# Side chains at the interface of a minibinder and a CvfA/B/C family protein

The target is a CvfA/B/C family virulence factor from Cocleimonas, or possibly one domain of it.

Target sequence: MPKIVIIYWRDIPSQVTVQEGRKRAKKLLPARFQEAIDRAAMRAKKIDSDAYLEDWKRTNTKQEGDINELVESVANQIEAEFTDEKLDSIVRNKGLLPENTDQANPGGDA

Starting binder sequence: QTKIEKFIEKAKPKVLKAAKKSGRRPARLLVSEVIQDLLLYLEEDDDEEDEEAARAVLKYVFKKLREIIKSV

Structure prediction before any mutation:
């Protein structure tokens, strides 16, 4: 069964990978996501530290289907959910969604 | 280790080129992409020792590539 891996820096998604056995389909999300992570890490003052690395995380889910179709479908869903406005809001909150502020960002504004 | 060193040597000229031609942000974005690829490669063993080793590799690569950006 294909495994869907999404990589995040804090709450900002960066890429989607779908793996099945030895086959892999990968898609880096558009530049606005990568730039959002860079901006968020700078606001959190972590951009040049080992702490920056600690905030990289990933999720694993499983879903039947063609790995190339799955990677595109998941990436499209993420792109639709994370509008420029939503990304800007997350960046201003140091890479955290409002619901996660108390859990991971000790200095963030609510 | 030798495989990681070859990986770093392949990434260094790309990071240096980006830093010289396009500035620090594009170079940081390349380094971020490298880190993400390493996260996938060093994948998801829940063993504490394997995770610790993976973090050490990430720190080493990050340090080496960050030095390139600072050199420009």
């Amino acid at each position: 069964m294909p495994k869907i891996v999404i990589i995040y820096w804090r709450d900002i998604p960066s890429q989607v990978t779908v793996q099945e056995g030895r086959k892999r389909a990968k898609k880096l999300l558009p530049a606005r996501f990568q730039e959002a992570i860079d901006r968020a890490a700078m606001r959190a003052k972590k951009i040049d530290s080992d702490a920056y690395l600690e905030d990289w995380k990933r999720t694993n889910t499983k879903q039947e289907g063609d790995i190339n179709e799955l990677v595109e479908s998941v990436a499209n869903q993420i792109e639709a959910e994370f509008t420029d406005e939503k990304l800007d809001s997350i960046v201003r909150n140091k890479g955290l969604l409002p619901e996660n502020t108390d859990q991971a960002n000790p200095g963030g504004d609510a | 280790q030798t495989k990681i060193e070859k990986f770093i040597e392949k990434a260094k000229p790309k990071v240096l080129k980006a830093a010289k031609k396009s500035g620090r942000r594009p170079a940081r974005l390349l380094v971020s992409e490298v880190i993400q690829d390493l996260l996938l490669y060093l994948e998801e063993d829940d063993d504490e020792e394997d995770e610790e080793a993976a973090r050490a590799v990430l720190k080493y690569v990050f340090k080496k590539l960050r030095e390139i950006i600072k050199s420009v």

All structures and effects described here are a model's predictions, and none has been measured.

## 1. Q36→K + L39→F + F62→S

Binder Q36 hydrogen-bonds to target S14 and Q15 and, like binder L39, rests against target I7 and W56. Binder F62 covers target D48, Y52 and L53.

The predicted effect of these mutations on binding is negative, and the model cannot place the binder reliably. Added charge, extra bulk or a lost aromatic ring could each be responsible.

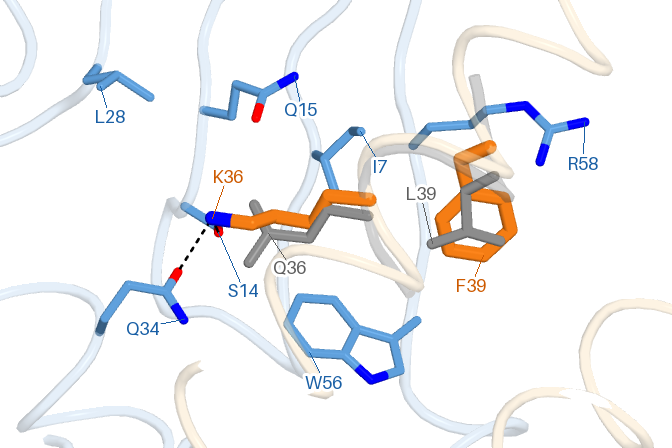
Q36→K and L39→F near target I7, S14, Q15 and W56, with old side chains gray, new ones orange and target residues blue. The close-ups each come from a single predicted structure, whose polar contacts are dashed; the discussion ignores those that don't recur across predictions.

## 2. L39→I

Binder L39, in the second helix, lies against target I7 and W56.

If L39→I is tested, it should come out ahead of the starting design. Isoleucine keeps W56 and trades I7 for target R58. Its branch sits nearer the backbone, which may fit this surface better. The mutation is carried forward.

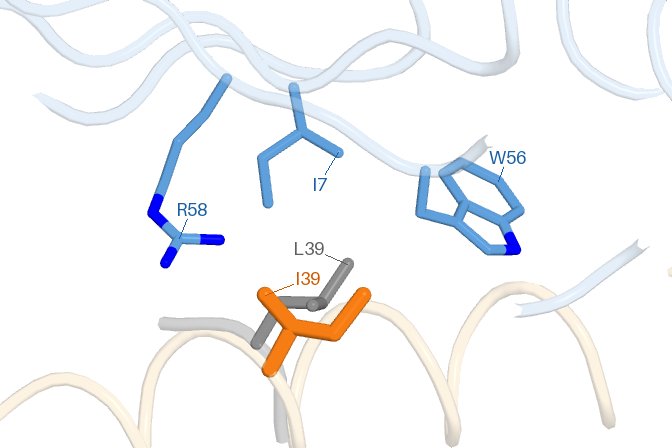
L39→I beside target I7, W56 and R58.

## 3. E43→Q

Binder E43 lies along target R58 and forms a salt bridge with it.

With E43→Q, the binder's predicted affinity holds steady. Glutamine hydrogen-bonds to the same arginine, so a neutral polar partner seems sufficient. E43 stays.

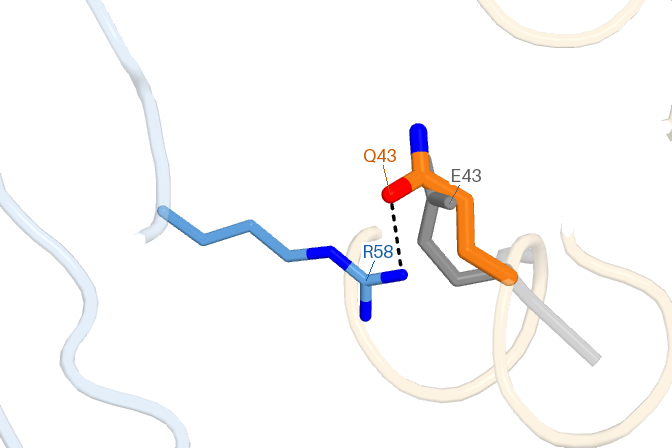
E43→Q beside target R58.

## 4. P26→A + E33→I + E43→D

Binder P26 has no lasting target contact, E33 touches target L28, and E43 pairs with target R58.

With these mutations, the modelled complex seems just as tightly bound. A26 stays out of contact, I33 meets L28, and D43 preserves the salt bridge. Binder Q36 gains a hydrogen bond to target Q34 without evident benefit. Nothing is adopted.

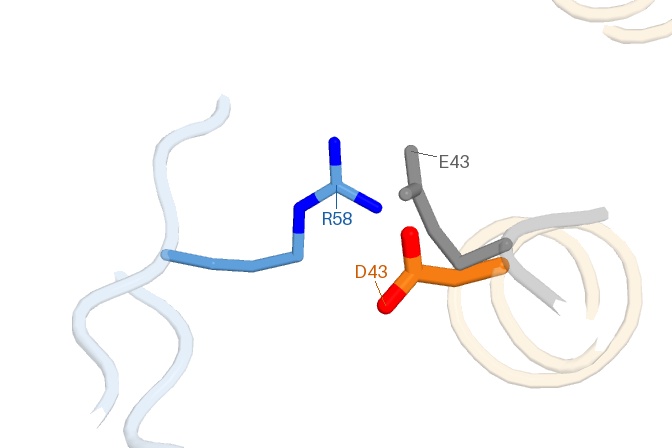
E43→D beside target R58.

## 5. Q36→H

Binder Q36 sits against target I7 and W56 while hydrogen-bonding to S14 and Q15 on a target strand.

Versus the best design so far, the Q36→H variant is predicted to be a far weaker binder, with no dependable placement. A rigid ring probably cannot reproduce the reach and hydrogen-bond geometry of glutamine's amide. Q36 stays.

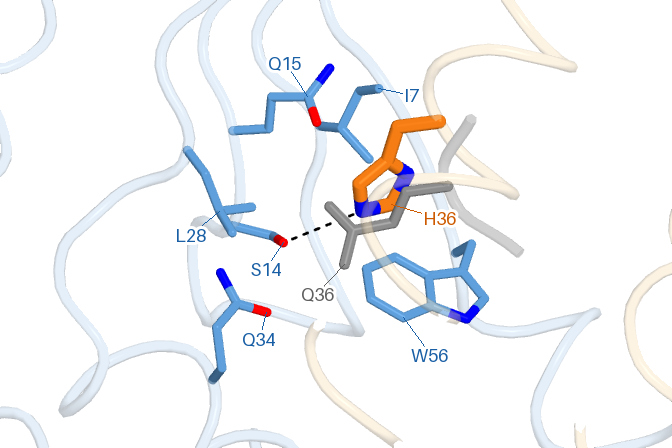
Q36→H among target I7, S14, Q15 and W56.

## 6. D37→N

Binder D37 forms a salt bridge with target K26.

Here D37→N keeps predicted binding steady. Asparagine hydrogen-bonds to target Q15 and K26, while binder R66 loses contact with target D48. The charge at 37 appears dispensable, but the mutation is not adopted.

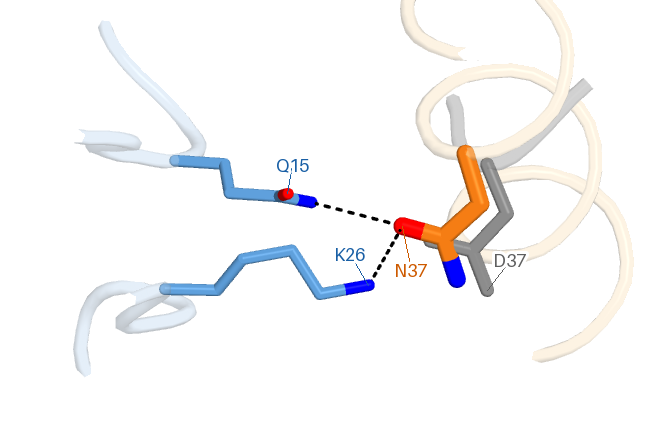
D37→N beside target Q15 and K26.

## 7. L29→I + E33→I + D37→N

Binder L29 leans on target Q34, E35 and D38, all in a helix. Binder E33 touches target L28, and D37 pairs with target K26.

The computed effect on binding is positive, and all three mutations are carried forward. I29 keeps Q34 and E35, while binder R25 now settles against D38. I33 offers L28 a hydrophobic partner, and N37 only grazes target Q15 and K26. The latter two mutations appeared in neutral candidates earlier, which hints at L29→I, but the combination may be what matters.

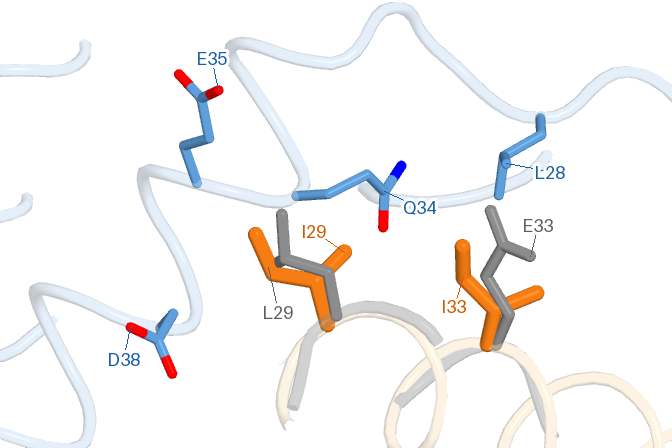
L29→I and E33→I near target L28, Q34, E35 and D38.

## 8. E43→D

Binder E43 still forms its salt bridge with target R58.

If E43→D is tested alone, it should come out level with the best design so far. The shorter acid keeps the pairing, presumably because arginine is flexible enough to adjust. E43 stays.

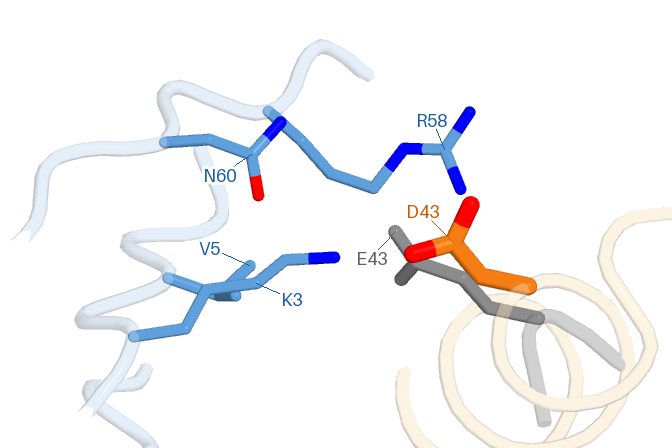
E43→D with target K3, V5, R58 and N60.

## 9. R28→K + S32→F + R66→Y

Binder R28 pairs with target D38 and touches I47, while binder S32 only brushes target Y52 and W56. Binder R66 hydrogen-bonds to target I47's backbone and pairs with D48.

These mutations make predicted affinity fall sharply, and they are discarded. K28 keeps its salt bridge, Y66 hydrogen-bonds to D48, and F32 meets target I37, D38, I47 and Y52. However, binder I35 loses target L53. The bulky phenylalanine may wedge the surfaces apart, though it is not tested alone. New contacts need not mean a better fit.

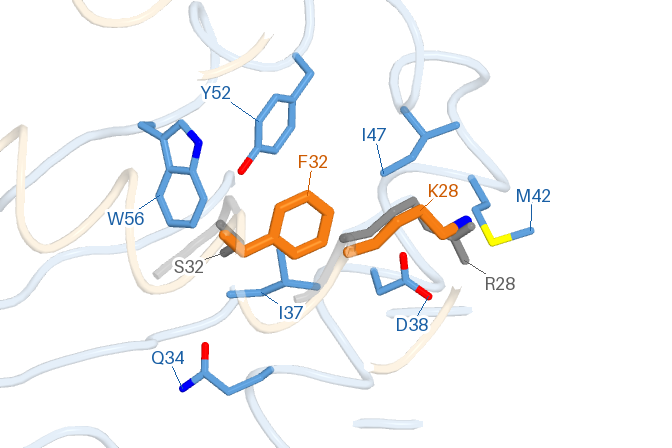
S32→F and R28→K near target I37, D38, I47 and Y52.

## 10. F7→M + F62→Y + R66→M

Binder F7, in the first helix, has no steady target contact. In the third helix, F62 now covers target Y52 and L53, and R66 engages target I47 and D48.

With these mutations, the modelled complex seems more tightly bound, and all three are carried forward. Y62 retains the ring contacts and adds a hydrogen bond to the backbone of D48, in a target loop. M66 rests against D48, and M7 stays out of contact. Binder I35 gains contact with target W56, while binder R25 approaches the like-charged target R39. Tyrosine's hydroxyl is a plausible contributor, but its effect is not isolated.

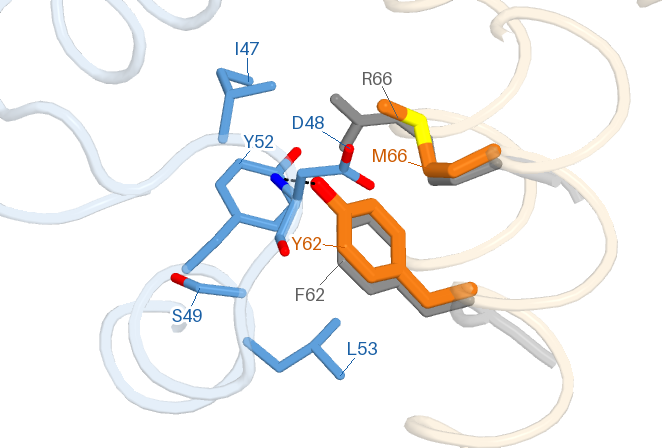
F62→Y and R66→M near target I47, D48, Y52 and L53.

## 11. I29→N

Binder I29 lies against target Q34 and E35.

Versus the best design so far, the I29→N variant is predicted to be the weaker binder. Asparagine touches only Q34. Although both target residues are polar, their side chains have nonpolar stems that isoleucine probably covers better. I29 stays.

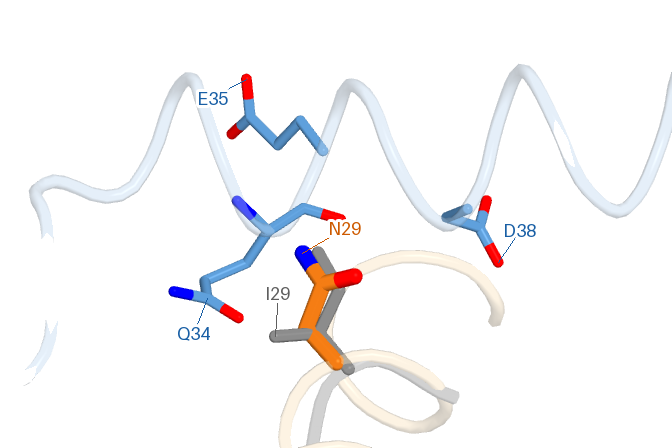
I29→N beside target Q34, E35 and D38.

## 12. E44→M + E67→S + K70→R

Binder E44 just skims target R24, E67 has no regular target contact, and K70 pairs with target D48.

Here the mutations leave predicted binding unchanged. M44 grazes target K3, S67 makes no lasting contact, and R70 preserves the salt bridge. These peripheral positions seem tolerant, and nothing is adopted.

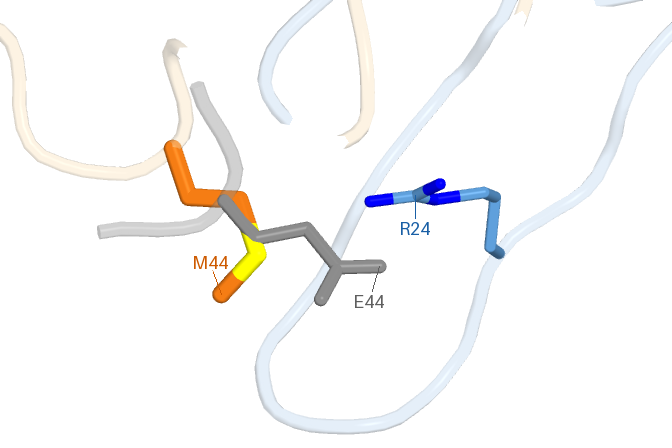
E44→M near target R24.

## 13. R25→S + L40→N + E43→N

Binder R25 pairs with target D38 and lies beside R39. Binder L40 covers target I7 and T17, and E43 pairs with target R58.

The predicted effect on binding is strongly negative, and no convincing bound arrangement emerges. Placing polar asparagine against the nonpolar surface of I7 may be costly, but the mutations cannot be separated. All are discarded.

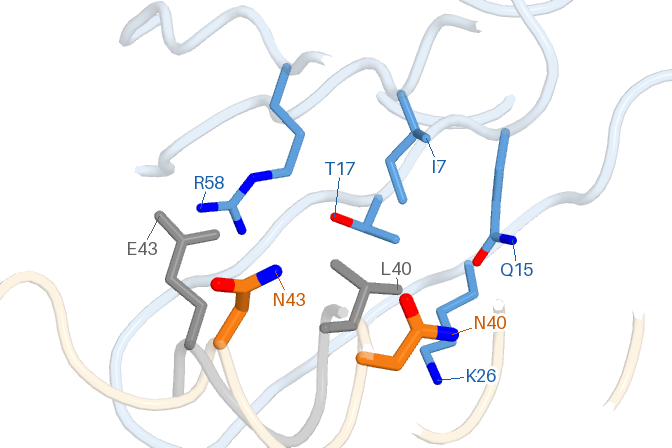
E43→N and L40→N, laid onto the earlier design's pose, near target I7, T17 and R58.

## 14. E43→D + E44→M + K70→R

Binder E43 and K70 pair with target R58 and D48 respectively, and binder E44 lightly touches target R24.

If this candidate is tested, it should finish even with the best design so far. Both salt bridges survive, and M44 lies against R24, perhaps too near the edge of the interface to help. Nothing is adopted.

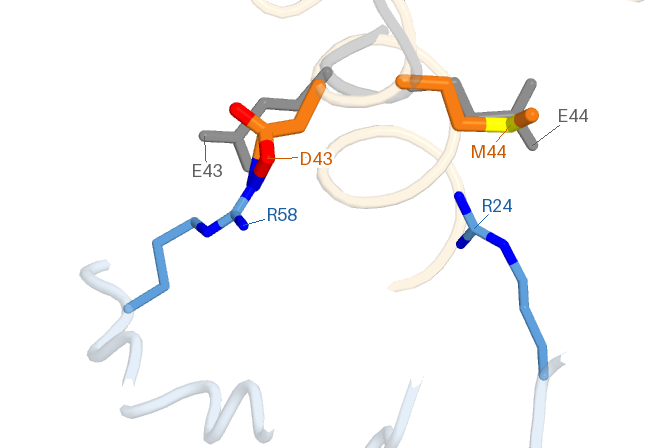
E43→D and E44→M beside target R24 and R58.

## 15. Q36→F + Y62→I + K70→R

Binder Q36 hydrogen-bonds to target S14 and Q15. Binder Y62 covers target Y52 and L53 and bonds to the backbone of D48, whose side chain pairs with binder K70.

These mutations make predicted affinity drop steeply, and they are discarded. F36 shifts to target Q15 and L28 without hydrogen-bonding, I62 keeps only L53, and R70 hardly reaches D48. Binder I35 also loses L53. Since K70→R was tolerated in other combinations, the losses at 36 and 62 are the likelier causes.

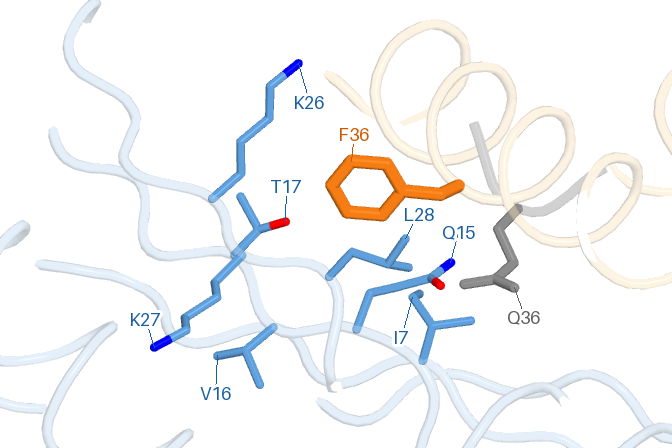
Q36→F near target I7, Q15 and L28.

## 16. I29→T

Binder I29 spans target Q34 and E35.

With I29→T, the modelled complex seems more loosely bound. Threonine branches like isoleucine but is smaller and more polar, and it loses E35, as asparagine did. Branching alone appears insufficient, so I29 stays.

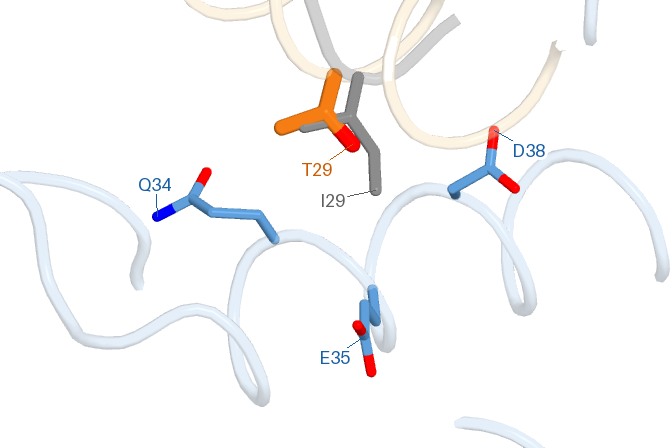
I29→T beside target Q34, E35 and D38.

## 17. R25→E + L40→I + K70→I

Binder R25 pairs with target D38 but sits near positively charged R39. Binder L40 covers target I7 and T17, and K70 pairs with target D48.

Versus the best design so far, this variant is predicted to bind equally well. I40 keeps leucine's contacts, yet both salt bridges vanish, E25 sits near like-charged D38, and binder Q36 loses I7. The contacts do not explain the tie, though these ion pairs may simply contribute little. Nothing is adopted.

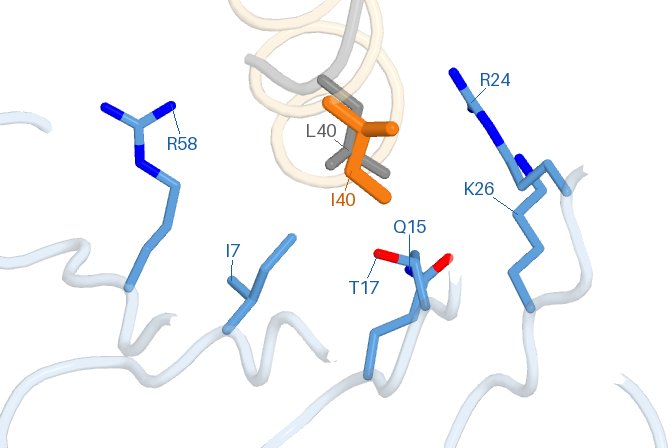
L40→I near target I7, Q15 and T17.

## 18. I29→Q + E43→W + K59→N

Binder I29 touches target Q34 and E35, and E43 pairs with target R58. Binder K59 lies against target L53 and forms a salt bridge with D50.

Here the mutations greatly lower predicted binding, and they are discarded. Q29 loses E35, W43 touches R58 without a salt bridge, and N59 keeps only L53. The change at 29 echoes the earlier polar substitutions, and the other two may add to the cost.

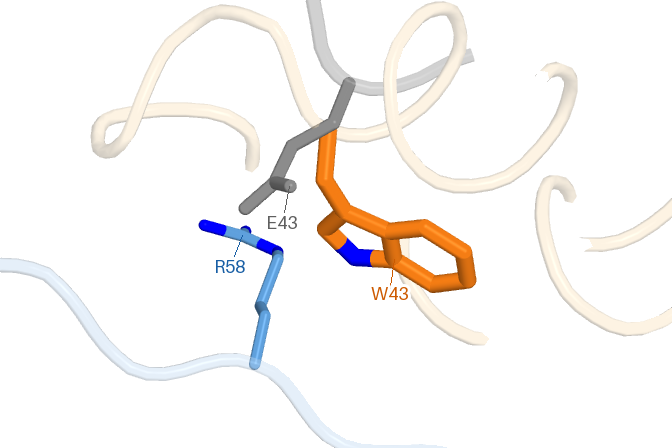
E43→W beside target R58.

## 19. R28→H + L40→I + Y62→H

Binder R28 pairs with target D38 and touches M42 and I47. Binder L40 covers target I7 and T17, while Y62 engages target D48, Y52 and L53.

The computed effect on binding is negative, and the mutations are discarded. I40 retains its contacts, but H28 keeps only I47 and H62 loses D48, as does binder K70. Histidine probably lacks the reach of either arginine or tyrosine.

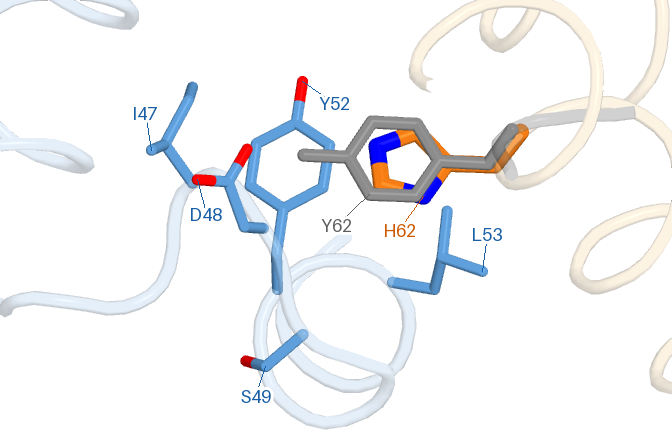
Y62→H near target D48, Y52 and L53.

## The best design and what this target wants

Candidate 10 is the best design overall, with a confidently modelled interface and far stronger predicted binding than the start. It carries F7→M + L29→I + E33→I + D37→N + L39→I + F62→Y + R66→M.

Final binder sequence: QTKIEKMIEKAKPKVLKAAKKSGRRPARILVSIVIQNLILYLEEDDDEEDEEAARAVLKYVYKKLMEIIKSV

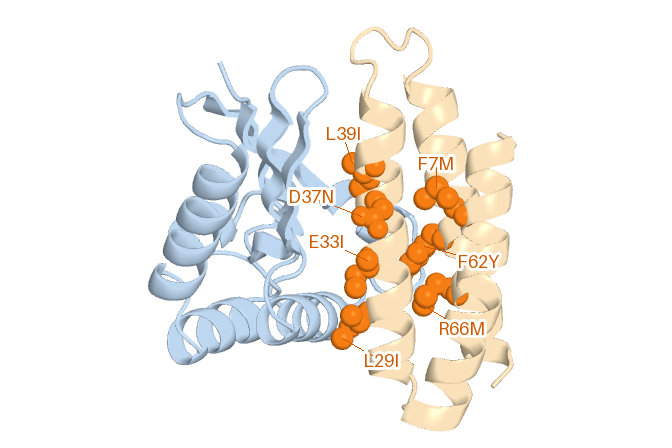
The final complex, with the target pale blue, the binder pale orange and side chains that differ from the start as orange spheres.

Along the binder's second helix, the predictions favor glutamine at 36, hydrogen-bonding to target S14 and Q15, amid aliphatic side chains. These are isoleucine at 29 against target Q34 and E35, at 35 against L53 and W56, and at 39 against W56 and R58, with leucine or isoleucine at 40 over I7 and T17.

In the third helix, they favor tyrosine at 62, covering target Y52 and L53 while reaching the backbone of D48. Binder R28 and K59, paired with target D38 and D50, look worth keeping, although neither is changed alone. Position 43 accepts glutamate, aspartate or glutamine opposite target R58, and the charges at binder 25, 37 and 70 seem dispensable.

The predictions argue against replacing Q36 with a ring or putting a polar residue at 29. With less certainty, because these mutations come only in combinations, they also discourage bulk at 32, a polar residue at 40 and smaller side chains at 62.